The target was the PRC barrel domain of the ribosome maturation factor RimM from Nitrosomonas europaea. The binding site combined a loop bearing acidic and small polar residues with a neighbouring hydrophobic patch, formed mostly by β-strands.

Target sequence: EDGYYWTDLIGISVVNMQGEPLGTVAGLFETGANDVLRVRLSGSSKDELIPFVDQVIRQVDLESRQITVDWELGY

The binder was an antibody Fv, with these starting heavy-chain and light-chain sequences: VH: EVQLVQSGAEVKKPGESLKISCKGSGYTPLPIEDGWVRQMPGKGLEWMGIILYYFGTTRYSPSFQGQVTISADKSITTAYLQWSSLKASDTAMYYCARLDEGLNFAYWGQGTLVTVSS VL: DIVMTQTPLSSPVTLGQPASISCRSSQSLLDFRGRTRLSWLQQRPGQPPRLLIYDASNRASGVPDRFSGSGAGTDFTLKISRVEAEDVGVYYCMQGYQGSRTFGGGTKVEIK

Residues are numbered sequentially along each chain, rather than by an antibody convention. All structures and outcomes described here were predicted by computation, and none was tested by experiment.

In the starting model, all three heavy-chain CDRs met the target loop that runs from E30 to D35. CDR-H2 also reached the target's hydrophobic patch at V36, L49, I50, P51 and W71, while CDR-L1 lay near target W6 and E30. Each round compared a single mutation with the parent sequence, meaning the best design up to that point.

## Round 1: heavy-chain L52G

The heavy-chain mutation L52G, in CDR-H2, decreased predicted affinity and was not kept. The leucine had rested against target T31. With glycine in its place, the complex could not be modelled reliably, so the new contacts were unknown. Glycine removes the side chain and frees the backbone, and either change could have loosened the fit against the target loop.

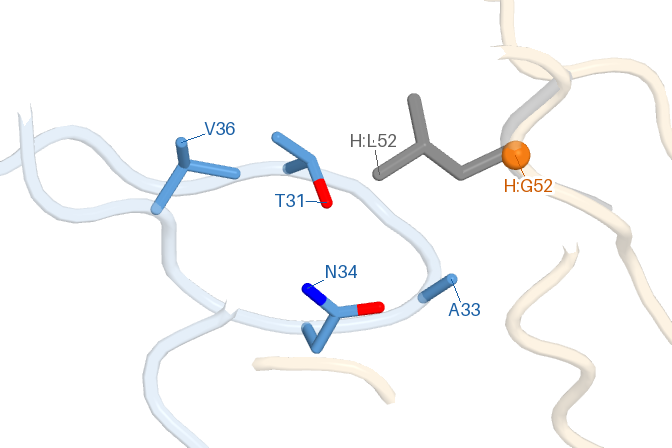
Heavy-chain L52G, overlaid on the parent's pose, with the old side chain in gray, the new residue in orange and target T31, A33, N34 and V36 in blue. Throughout, dashed lines are the polar contacts of just the one model drawn; a bond that most other predictions lack is treated as absent in the text.

## Round 2: heavy-chain I50T

With heavy-chain I50T, also in CDR-H2, predicted affinity was essentially unchanged. Isoleucine had covered target G32 and A33, whereas the smaller, more polar threonine reached only G32. The contact with target A33 therefore seemed to contribute little, at least when the replacement preserved a β-branched shape. The parent sequence kept its isoleucine.

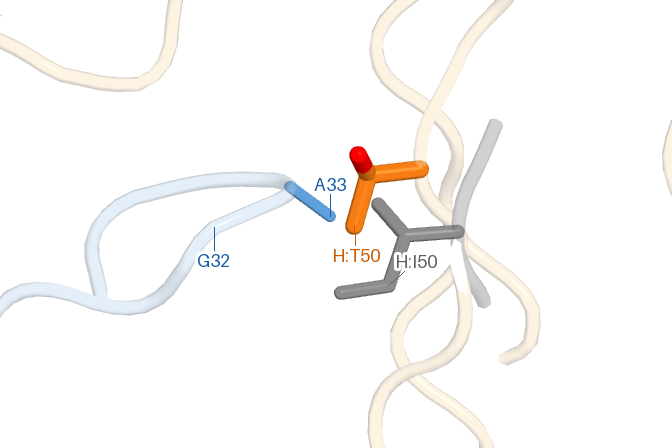
Heavy-chain I50T beside target G32 and A33.

## Round 3: heavy-chain L103N

A variant carrying heavy-chain L103N, in CDR-H3, was predicted to bind much more weakly and was set aside. Leucine had lain against target E30 and T31, but the asparagine variant gave no dependable binding geometry. The two side chains are similar in size, which suggested that polarity was the difficulty. Even a polar loop offers nonpolar surface, such as the methylenes of glutamate and the methyl of threonine, and an amide matches these poorly.

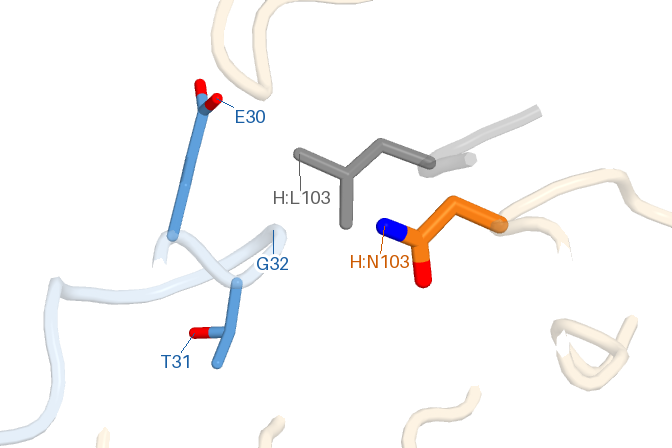
Heavy-chain L103N with target E30, T31 and G32.

## Round 4: light-chain G99K

Predicted affinity increased with light-chain G99K, in CDR-L3. Glycine had only grazed target E30 and G32. Lysine extended along the same loop, donating a hydrogen bond to the backbone of target T31, lying against N34 and forming a salt bridge with D35. Elsewhere, heavy-chain E33 settled against target G32, and a close approach between the like charges of light-chain D31 and target E30 disappeared.

A long, flexible side chain with a positive tip suits a loop that presents backbone carbonyls and a carboxylate, and this match probably accounted for much of the gain. The mutation became part of the parent sequence.

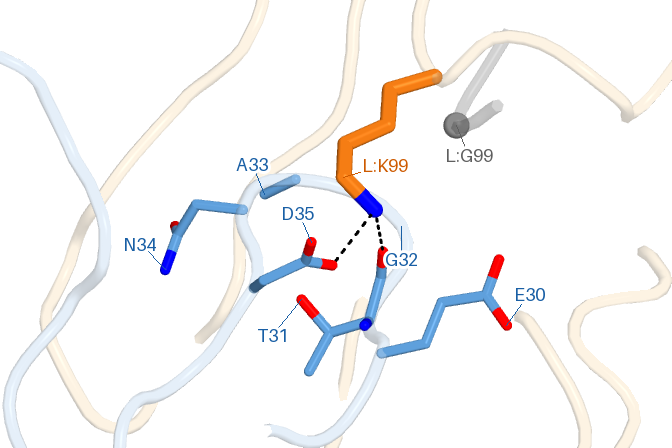
Light-chain G99K alongside the target loop from E30 to D35.

## Round 5: light-chain R35G

Light-chain R35G, in CDR-L1, left predicted affinity about where it had been. The arginine had formed a salt bridge with target E30, and glycine made no persistent contact with the target. However, light-chain R37 now paired with target E30. That exchange may have masked the loss, as can happen when several basic residues surround one acid. The mutation was not carried forward.

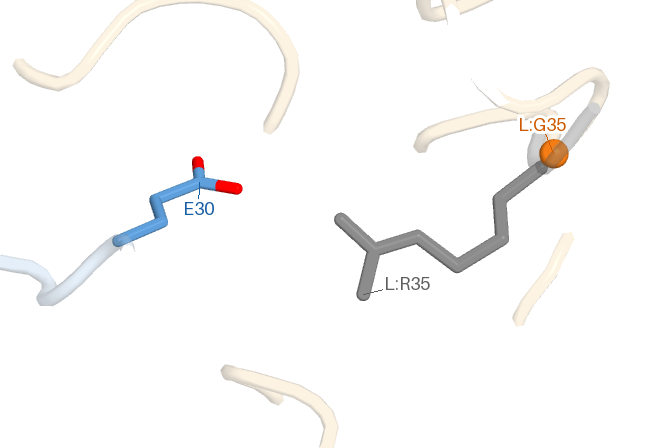
Light-chain R35G near target E30.

## Round 6: heavy-chain L99R

Heavy-chain L99R, in CDR-H3, brought a large decrease in predicted affinity, and the parent sequence stood. Leucine had made only glancing contact with target G32, and arginine found no lasting partner on the target. The binding pose shifted, and light-chain K99 lost its contact with target N34. A long, charged side chain apparently could not be accommodated here without disturbing the interface, despite the acidity of the target loop.

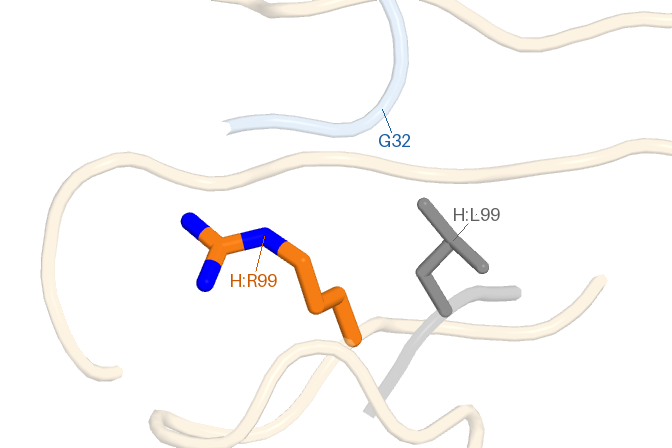
Heavy-chain L99R near target G32.

## Round 7: heavy-chain L103H

The heavy-chain L103H variant was predicted to bind more weakly than the parent sequence and was dropped. Histidine preserved the leucine's contact with target E30 and added a hydrogen bond to that residue's backbone, but it no longer lay against target T31. An interfacial hydrogen bond must repay the cost of stripping water from both partners, and this one seemed insufficient to replace the nonpolar fit of leucine.

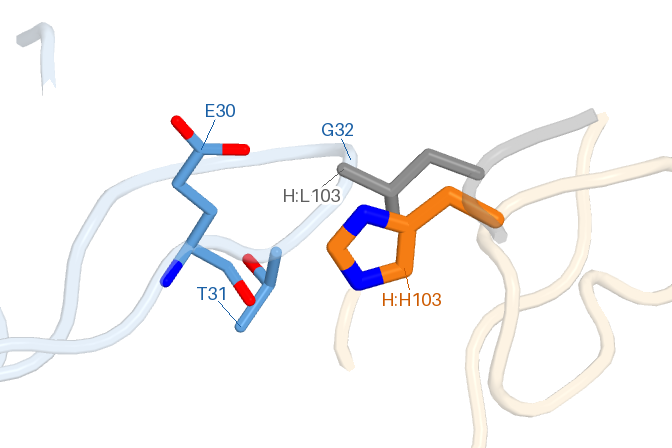
Heavy-chain L103H with target E30, T31 and G32.

## Round 8: heavy-chain F55M

Predicted affinity decreased sharply with heavy-chain F55M, in CDR-H2. Phenylalanine had sat in the patch formed by target V36, L49, I50, P51 and W71. Methionine retained most of these neighbours but lost W71, and a new contact between heavy-chain T57 and target N34 did not compensate. Since both side chains are hydrophobic, the result pointed to shape: the patch appeared to favor a broad, rigid ring that could reach the tryptophan.

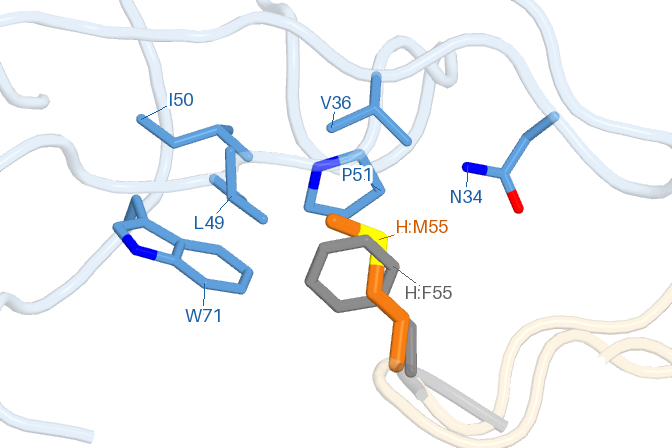
Heavy-chain F55M among target N34, V36, L49, I50, P51 and W71.

## Round 9: heavy-chain L99I

With heavy-chain L99I, the Fv was predicted to bind more weakly, so leucine was retained. Both isomers merely brushed target G32, and the contacts did not explain the difference. Taken with the arginine variant, the result raised the possibility that leucine helped to support the conformation of CDR-H3, a role in which even the position of a branch could matter.

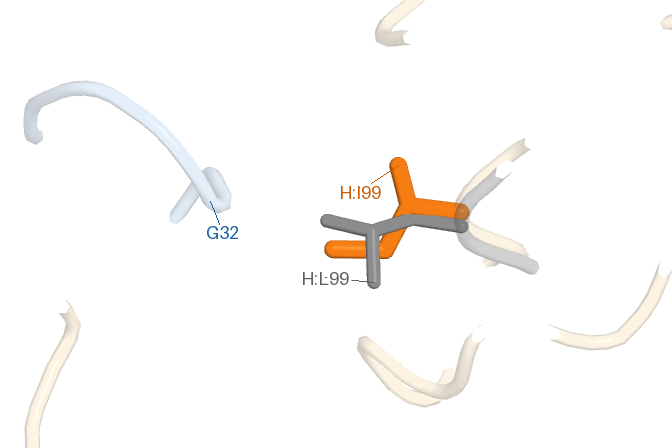
Heavy-chain L99I near target G32.

## Round 10: heavy-chain P31L

The variant with heavy-chain P31L, in CDR-H1, was predicted to bind more tightly. Proline had scarcely reached target T31, whereas leucine lay against the ring of target F29. The adjacent heavy-chain L30 also came into contact with target L49. The gain plausibly arose from covering more hydrophobic surface, perhaps helped by release of the backbone constraint that proline imposes. This mutation joined light-chain G99K in the parent sequence.

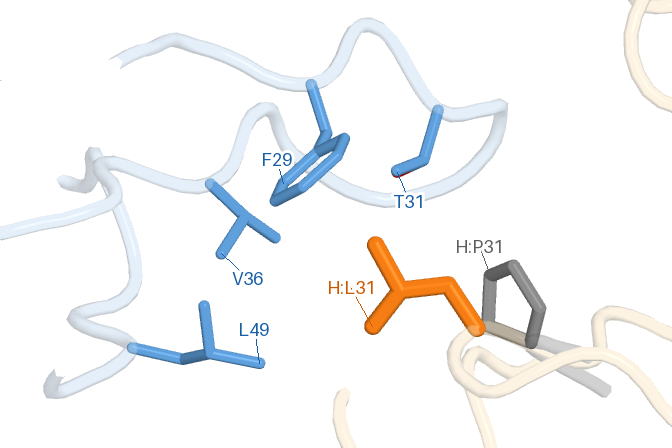
Heavy-chain P31L with target F29, T31, V36 and L49.

## Round 11: heavy-chain L103Y

Heavy-chain L103Y greatly decreased predicted affinity and was not adopted. Like histidine, tyrosine touched target E30 and hydrogen-bonded to its backbone while giving up the leucine's contact with target T31. Heavy-chain E33 also lost its packing against target G32, suggesting that the bulky ring disturbed its surroundings. Asparagine, histidine and tyrosine had each fallen short, consistent with a preference for a compact aliphatic side chain here.

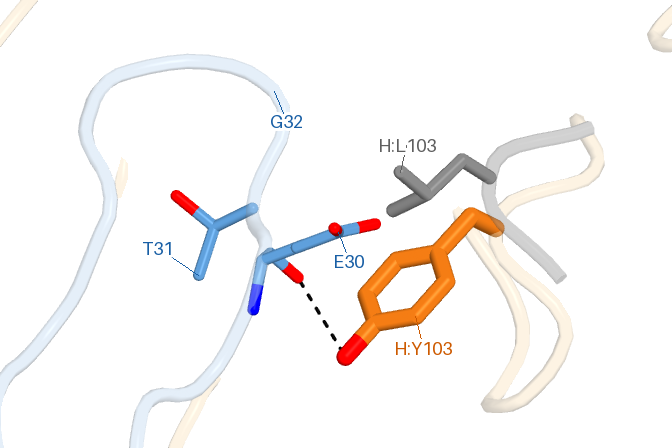
Heavy-chain L103Y with target E30, T31 and G32.

## Round 12: heavy-chain F55E

An Fv bearing heavy-chain F55E was predicted to bind far more weakly and was discarded. In the parent sequence, phenylalanine occupied the hydrophobic patch and by now also touched target Y75, with which it shared a backbone hydrogen bond. No trustworthy arrangement of the complex emerged for the glutamate variant. The likely cause was loss of the ring, compounded by the cost of placing a carboxylate among nonpolar side chains.

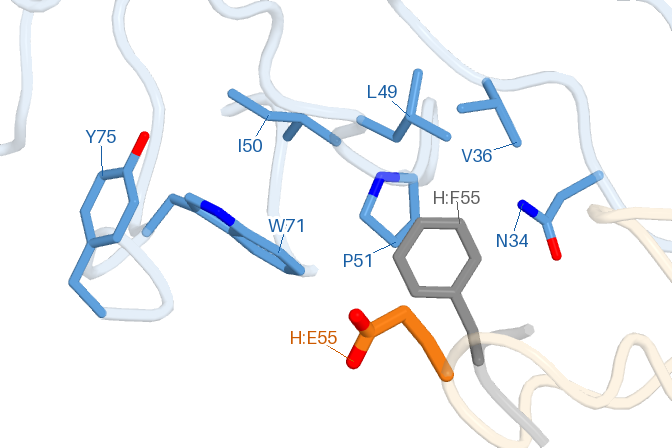
Heavy-chain F55E with target N34, V36, L49, I50, P51, W71 and Y75.

## Round 13: light-chain R33Y

Light-chain R33Y, in CDR-L1, made no appreciable difference to predicted affinity. In the parent sequence, arginine leaned on target W6 and formed a salt bridge with target E30. Tyrosine kept the tryptophan contact without the charge pair. The salt bridge thus appeared dispensable when an aromatic ring took the arginine's place, but the exchange offered no advantage and arginine stayed.

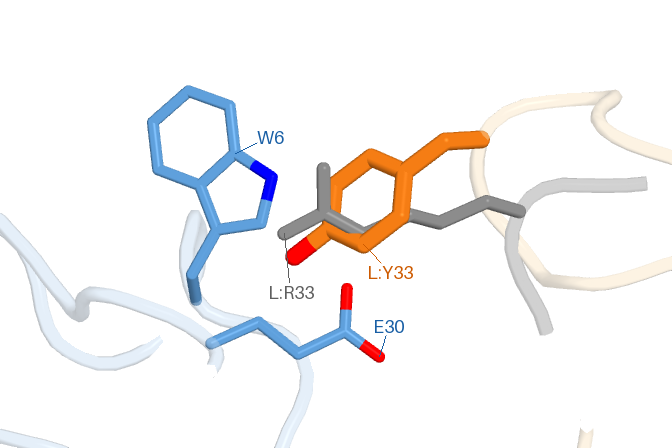
Light-chain R33Y with target W6 and E30.

## Round 14: light-chain R33K

Predicted affinity decreased with light-chain R33K, leaving the parent sequence unchanged. Lysine maintained the salt bridge to target E30 but lost contact with target W6, and the hydrogen bond from heavy-chain E33 to target T31 also disappeared. Set beside the tyrosine variant, this suggested that a flat group mattered more here than charge. Both guanidinium and phenol offer a broad face to a neighbouring side chain, which lysine lacks.

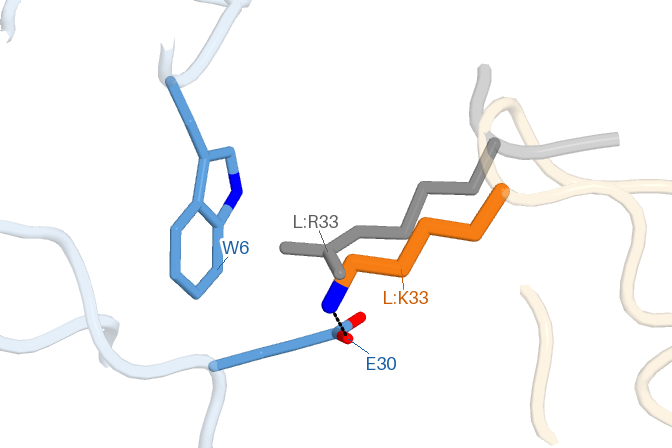
Light-chain R33K with target W6 and E30.

## Round 15: heavy-chain E33D

Heavy-chain E33D, in CDR-H1, increased predicted affinity and was carried forward. Aspartate gave up the glutamate's hydrogen bond to target T31, yet still nestled against T31 and G32 and hydrogen-bonded to the backbone of target G32 and A33. Heavy-chain L31 and L52 both gained contact with target T31 relative to the parent sequence. Meanwhile, heavy-chain L30 parted from target L49, and light-chain K99 lost a contact with target G32.

The shorter acid may have let the neighbouring leucines close around the threonine while preserving the hold on the backbone, although so many contacts changed that the cause remained uncertain.

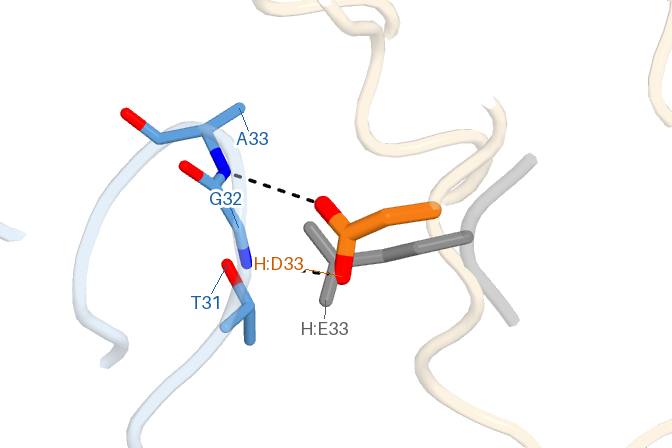
Heavy-chain E33D with target T31, G32 and A33.

## The resulting design and its interface

The best design of the series combined heavy-chain P31L/E33D with light-chain G99K. It was predicted to bind much more tightly than the starting Fv, and its interface was modelled with confidence.

Final sequences: VH: EVQLVQSGAEVKKPGESLKISCKGSGYTPLLIDDGWVRQMPGKGLEWMGIILYYFGTTRYSPSFQGQVTISADKSITTAYLQWSSLKASDTAMYYCARLDEGLNFAYWGQGTLVTVSS VL: DIVMTQTPLSSPVTLGQPASISCRSSQSLLDFRGRTRLSWLQQRPGQPPRLLIYDASNRASGVPDRFSGSGAGTDFTLKISRVEAEDVGVYYCMQGYQKSRTFGGGTKVEIK

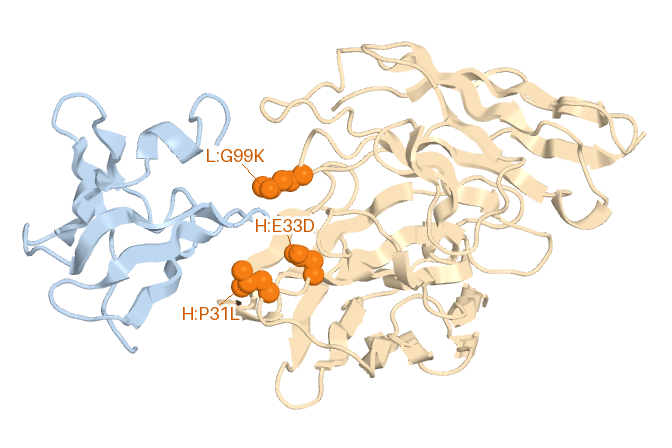
The whole final complex, with the target in pale blue, the binder in pale orange and the side chains of heavy-chain P31L/E33D and light-chain G99K as orange spheres.

The predictions favored a binder that engaged the hydrophobic patch and the acidic loop together. On the patch, they favored an aromatic ring at heavy-chain 55, where phenylalanine reached from target V36 to W71, with heavy-chain Y54 beside it on target L49. Leucine at heavy-chain 31 extended the nonpolar cover over target F29, T31 and V36.

On the loop, the preferred residues were a short acid at heavy-chain 33 to hydrogen-bond with the target backbone, lysine at light-chain 99 to reach target D35, and leucines at heavy-chain 52 and 103 to flank target T31. Leucine was also preferred at heavy-chain 99, despite its slight contact. Light-chain 33 accepted the flat side chains of arginine and tyrosine, while heavy-chain 50 tolerated threonine and light-chain 35 tolerated glycine.

The predictions argued against a flexible or charged replacement for heavy-chain F55, polar or aromatic residues at heavy-chain 103, glycine at heavy-chain 52, arginine or isoleucine at heavy-chain 99, and lysine at light-chain 33. Added positive charge was favored where it reached a specific partner, and a new hydrogen bond was a poor exchange for a well-fitted nonpolar contact.